Interviewer: The target is a rhodanese domain-containing protein from an unclassified Helicobacter.

Target sequence: MNKNTSPRAVNPKDLKKMIDNCILIDVRNKGYFLIDHLKDSINVESAKRIGYIAQENKDKKILLYCHSGTTAKNISDELANSGIDNVYYVNGSFSEIVKADVEIIYYNQEK

Starting binder: DSENAQLLAAGPERRERIRALLIRAYERMMARVARRAGGDPELYRELTEEVHAELFRYMERLVAQ

Predicted complex (target, then binder):
Amino acid sequence: MNKNTSPRAVNPKDLKKMIDNCILIDVRNKGYFLIDHLKDSINVESAKRIGYIAQENKDKKILLYCHSGTTAKNISDELANSGIDNVYYVNGSFSEIVKADVEIIYYNQEK
Amino acid sequence: DSENAQLLAAGPERRERIRALLIRAYERMMARVARRAGGDPELYRELTEEVHAELFRYMERLVAQ
């Protein structure tokens, strides 16, 4: 397996530059999101619902992330194969995201 | 916001330890949900909401230590 990137892949080290211009989606199960997540991200686990969000926001990039990058990549690829090409994914782990100088909410409490 | 501030003030080792405990607990709870729901999607959803509430209480206890 020597092709680990696609045109929709985002390197974690580029994340800080990119997140302000994206709709950020955590595709992990909600319990993981509650434990910690990227600031301003929303939790959406369904590829179908992500597709609807992407179609309603064609002028924006949708940026997915998960534990390892694999699920996010699979969803991005699935949607691209169906003609929805504004869905990007972080090509890296949540640990790498934490190290990318981005804000993490460690305990999803609303004020 | 005080719970988040308390966790951020802890060292990175304590934050990582608390996170690992929460993930382990969540995964055990969700395995039990899967068995109890027995393929019933409405019951799965209801039990999952109970897990999220219990996880939140566990998070509060761990952070307060």

Designer: Every structure and binding outcome here is predicted, not measured.

Interviewer: How does L22V affect binding strength?

Designer: Predicted strength decreases. Valine still meets the target's I35 from the binder's second helix, but binder E27 and L55 lose packing against target Y32 and G31. Leucine's longer reach probably seats the helices better, so the starting binder remains our template.

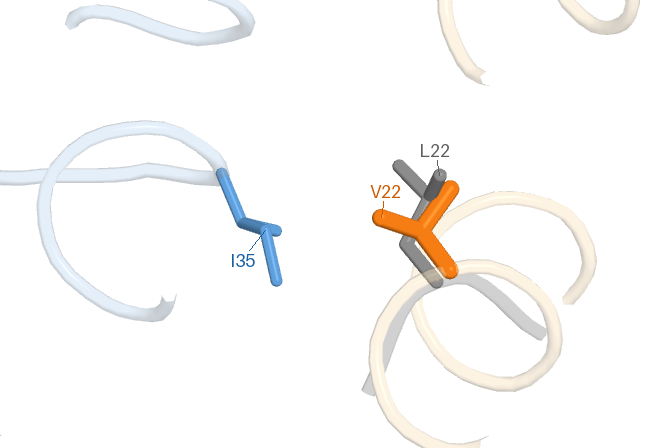
L22V beside target I35, with the old side chain gray, the new one orange and the target blue. Dashes in these pictures mark polar contacts in a single prediction; the text follows the consensus of the predictions, so the two can differ.

Interviewer: What happens to binding with D1V/E27W/H52Y?

Designer: It is predicted to weaken. Position 1 stays off the target, W27 keeps the hydrogen bond and packing with target Y32, and Y52 still rests on target K30 and L34. The larger rings add no partners and binder L55 loses target G31, but no single edit can be blamed.

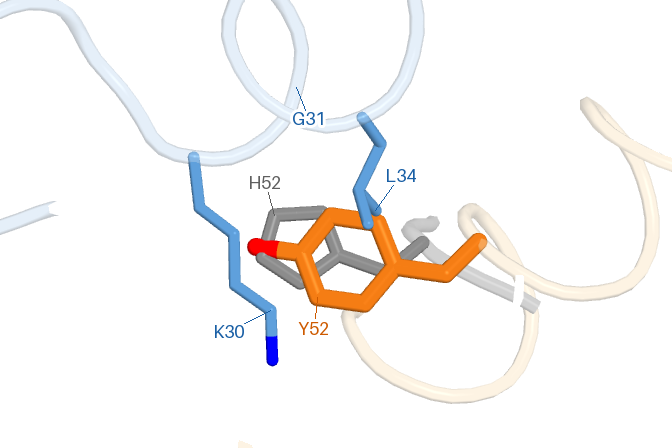
H52Y with target K30, G31 and L34.

Interviewer: Does the Q6R/L21R mutant bind more tightly than the template?

Designer: Yes, more tightly in the prediction, and it becomes the template. Neither position holds a steady contact with the target before or after, so the interface doesn't explain the gain. Arginine may simply suit the solvent-facing surface of these helices.

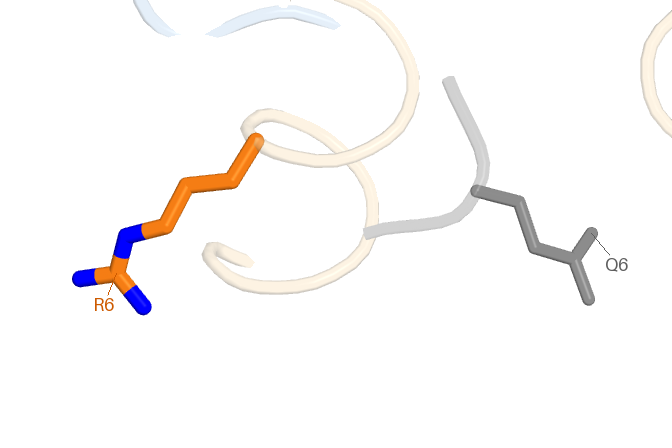
Q6R, with the old binder laid onto the new pose and no target residue close enough to draw.

Interviewer: Tell me what N4I/H52E/E60F does to affinity.

Designer: It lowers predicted affinity sharply, leaving no reliable docking. Binder N4 and E60 only graze the target, while H52, in the third helix, lies against target K30 and L34. Trading that ring for a carboxylate could be costly, though the other edits may contribute.

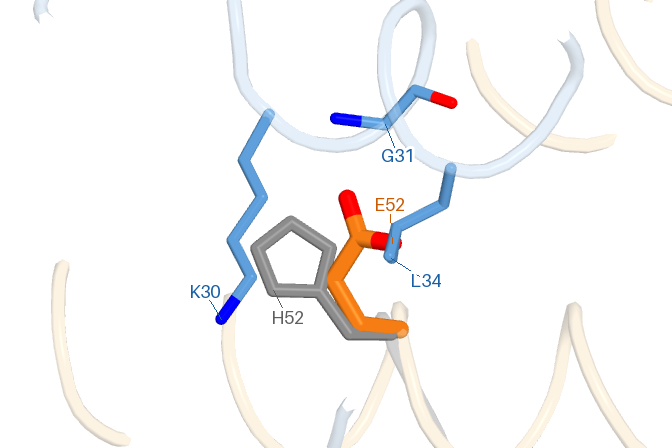
H52E laid onto the earlier design's pose, with target K30, G31 and L34.

Interviewer: Is R15I/E27L a poorer binder than the template?

Designer: Yes, far poorer by prediction, with no trustworthy placement. In the template, R15 leans on target Y106 and E27 hydrogen-bonds to target Y32. Isoleucine lacks arginine's reach and leucine's side chain cannot hydrogen-bond, so two contacts along the second helix are plausibly weakened together.

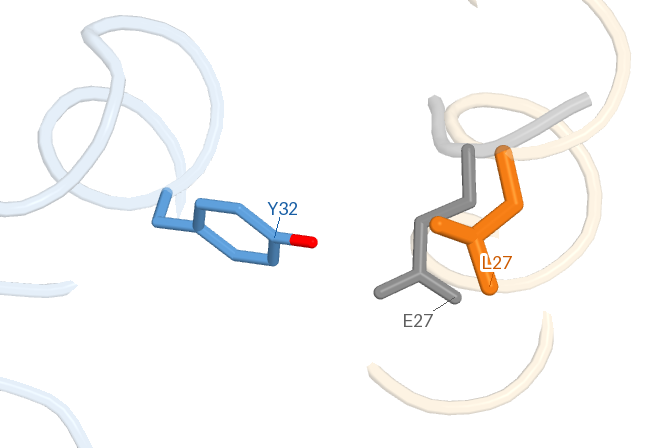
E27L laid onto the earlier design's pose, with target Y32.

Interviewer: What is the impact of R19Y on binding strength?

Designer: Computed strength drops steeply, and the binder finds no convincing pose. The template's R19 forms a salt bridge with target D36. Tyrosine removes that charge pairing and brings a rigid ring that may not fit here; this mutant can't separate the two effects.

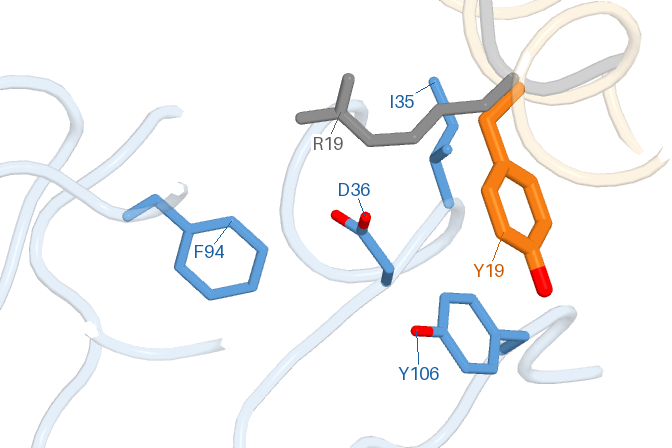
R19Y laid onto the earlier design's pose, with target I35, D36, F94 and Y106.

Interviewer: And if we go with Y44K?

Designer: Predicted binding improves, and the edit is carried forward. Neither residue at this third-helix position steadily touches the target. Lysine might favor the helix or its exposed surface, but the contacts offer no explanation.

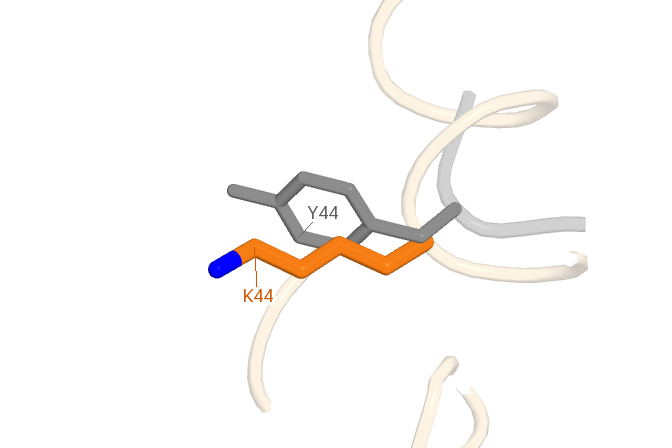
Y44K, with no target residue close enough to draw.

Interviewer: Does F56L bind more tightly than the template?

Designer: Yes, it is predicted to, so it becomes the new template. Binder F56 packs against target Y107 and Q109 in the starting design, but has no steady partner by this stage. Leucine settles against target L34 and N108, suggesting that a smaller, more flexible hydrophobic side chain fits this spot better.

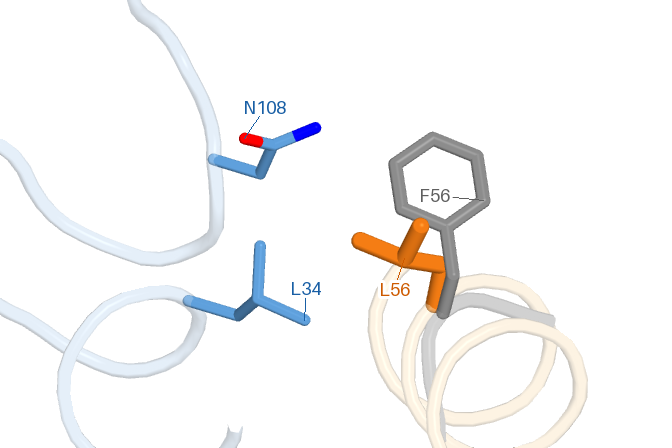
F56L with target L34 and N108.

Interviewer: What does E3L do to affinity?

Designer: It lowers the modelled affinity. This first-helix residue moves from target Q109 to Y107 and N108. Meanwhile, binder N4 loses a hydrogen bond to the backbone of target I104, and binder R15 loses its backbone hydrogen bond with target Y107. The new packing seems to come at the expense of those bonds.

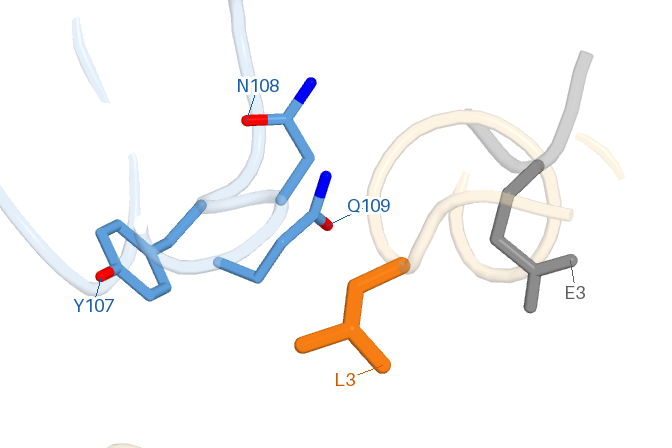
E3L with target Y107, N108 and Q109, the old binder laid onto the new pose.

Interviewer: Is R15Q/R19Q/L55G a poorer binder?

Designer: Yes, it is predicted to be much poorer and has no dependable pose. Three contacts change at once: R15 on target Y106 and Y107, R19's salt bridge with target D36, and L55 on target G31, L34 and I35. Glycine also tends to destabilize helices, but the damage can't be apportioned.

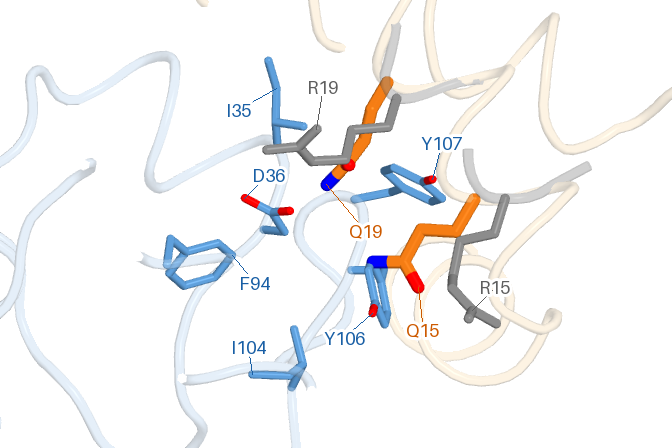
R19Q and R15Q laid onto the earlier design's pose, with target I35, D36, F94, I104, Y106 and Y107.

Interviewer: How does Y26R/L56F affect binding strength?

Designer: Predicted strength falls a long way, and the docking becomes uncertain. The template's Y26 covers target G31 and Y32 and hydrogen-bonds to the G31 backbone. Arginine probably replaces that flat ring poorly, while L56F undoes the earlier gain at target L34 and N108.

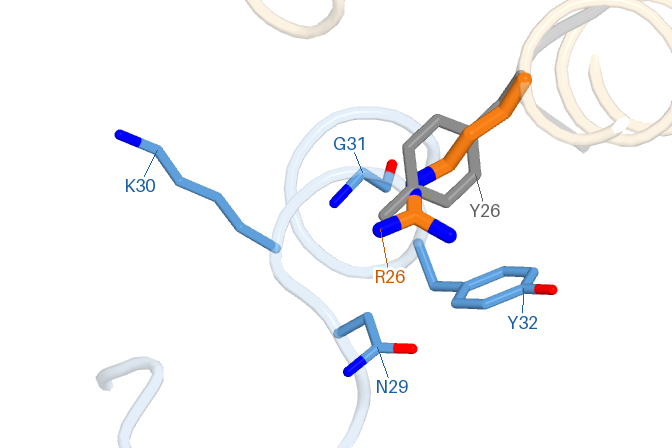
Y26R laid onto the earlier design's pose, with target N29, K30, G31 and Y32.

Interviewer: What happens with Y26F?

Designer: Predicted binding is roughly unchanged, so the template keeps tyrosine. Phenylalanine gives up the hydrogen bond to target G31, but still covers G31 and Y32 and also meets N29. The ring appears to matter more than the hydroxyl, perhaps because glycine leaves room for it to lie close.

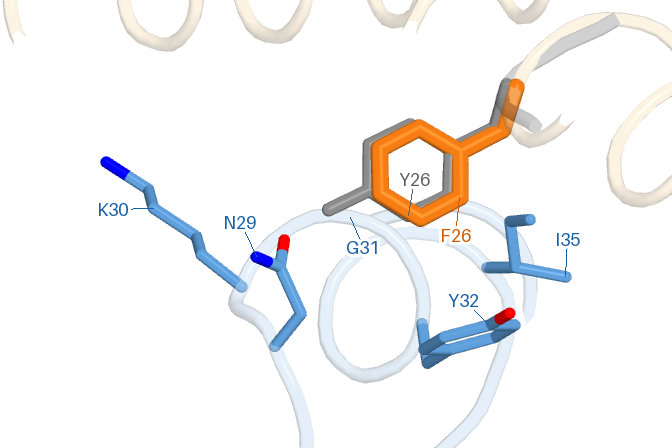
Y26F with target N29, K30, G31, Y32 and I35.

Interviewer: Does R15A bind more tightly than the template?

Designer: No, less tightly according to the prediction. Alanine loses the packing on target Y106 and Y107 and the backbone hydrogen bond with Y107, and binder E3 and N4 lose contacts too. Arginine's long side chain probably anchors this end of the interface against the tyrosines.

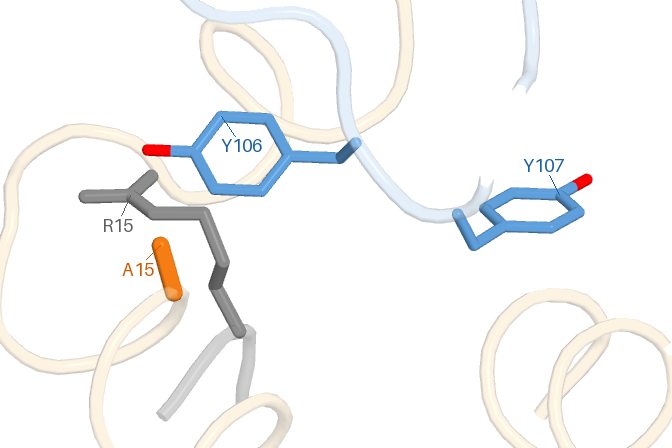
R15A with target Y106 and Y107.

Interviewer: Tell me what D1S/L8I/R19T does to affinity.

Designer: It raises predicted affinity, and all three edits enter the template. Binder position 1 still only brushes the target, and position 8 leaves target Y106 to graze Q109. T19 gives up the salt bridge with target D36 and hydrogen-bonds to target Y107 instead. No edit earns the credit alone, but the bridge is dispensable here, which hints that bulk was part of R19Y's trouble.

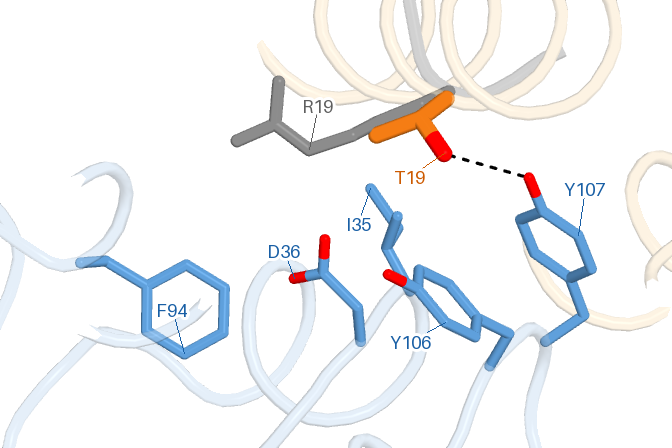
R19T with target I35, D36, F94, Y106 and Y107.

Interviewer: Is N4K a poorer binder than the template?

Designer: No, it is predicted to be about equivalent, and the template stays. Lysine keeps the packing on target Q109 and adds a hydrogen bond to the backbone of target E110, while binder L55 loses target L34. A bond at this flexible-looking edge may be worth little.

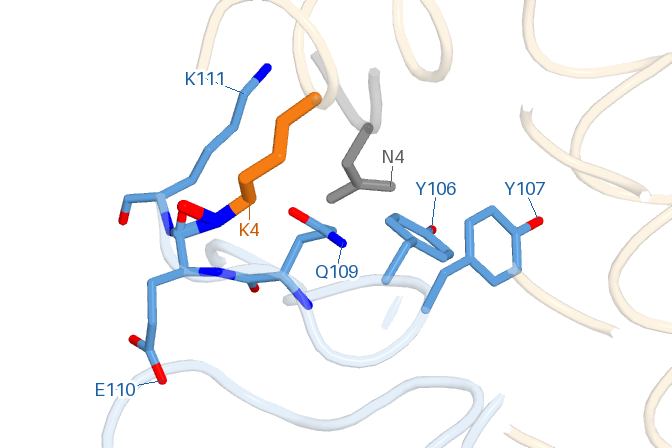
N4K with target Y106, Y107, Q109, E110 and K111.

Interviewer: What is the impact of S1N/E27D?

Designer: Computed binding strength is essentially unaffected, so neither edit is kept. Binder position 1 loses only a glancing touch with target Q109. The shorter D27 no longer packs on target Y32 but retains the hydrogen bond, which may be enough there.

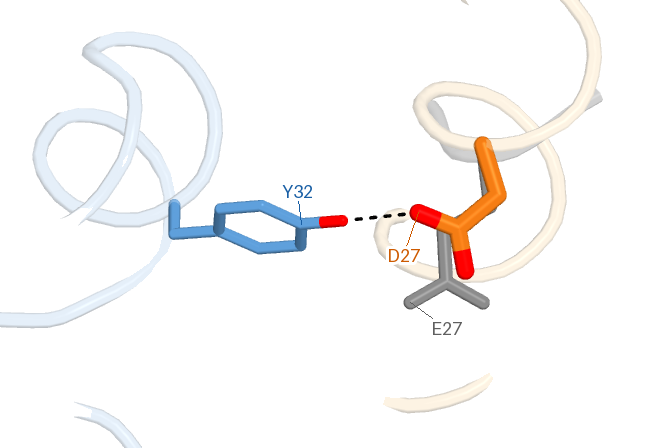
E27D with target Y32.

Interviewer: What happens to binding if we go with L55M?

Designer: Very little in the prediction, and leucine stays. Of the target's G31, L34 and I35, methionine keeps only I35. Binder R15 and Y26 gain packing on target Y107 and N29, which may compensate.

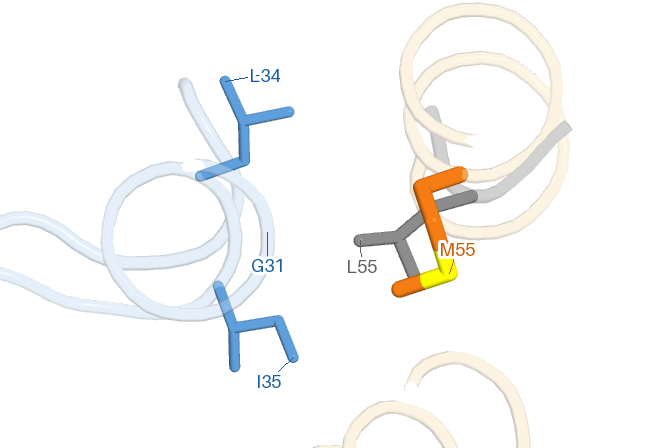
L55M with target G31, L34 and I35.

Interviewer: Does I8M bind more tightly than the template?

Designer: No, it is predicted to bind far less tightly. Where isoleucine skims target Q109, methionine reaches target Y106, but binder N4 and E27 lose packing on target Q109 and Y32. The binder may shift, though these changes hardly explain so large a drop, since leucine also reached Y106 in earlier templates.

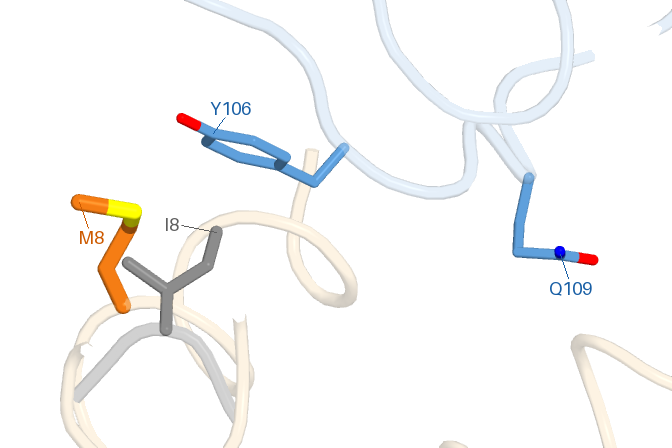
I8M with target Y106 and Q109.

Interviewer: Which design comes out best?

Designer: The one carrying D1S/Q6R/L8I/R19T/L21R/Y44K/F56L. Its predicted binding is far better than the starting binder's, and its interface is modelled with confidence.

Final binder: SSENARLIAAGPERRERITARLIRAYERMMARVARRAGGDPELKRELTEEVHAELLRYMERLVAQ

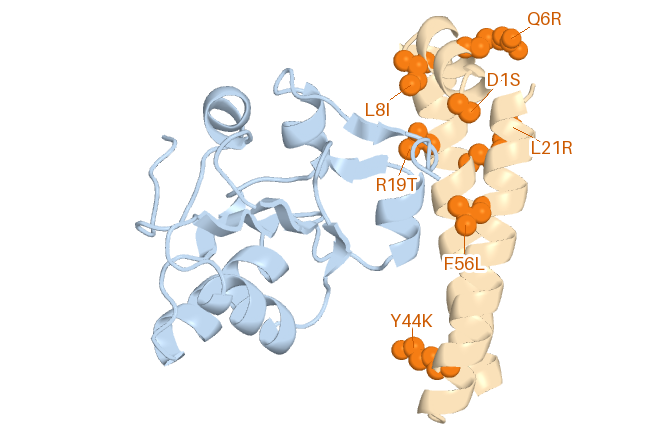
The final complex, with the target pale blue, the binder pale orange and the side chains that differ from the start as orange spheres.

Interviewer: What does this target want from a binder?

Designer: The predictions favor covering two patches. On the target's helical stretch from K30 to I35, they favor an aromatic ring at binder position 26, leucine at 22 and 56, and leucine or methionine at 55. Binder 27 does well with an acidic hydrogen-bond partner for target Y32, and histidine is the best-supported choice at 52.

At target Y106 and Y107, they favor the binder's long R15, with L7, I18, M59 and V63 packing around Y107. A small polar T19 can hydrogen-bond there, at least alongside S1 and I8. Away from the interface, they favor lysine at binder 44 and the arginine pair at 6 and 21.

They disfavor shortening the binder's R15 or L22, and placing leucine at 3, methionine at 8, tyrosine at 19 or phenylalanine at 56. An added contact is no guarantee of better predicted binding, especially when established ones slip.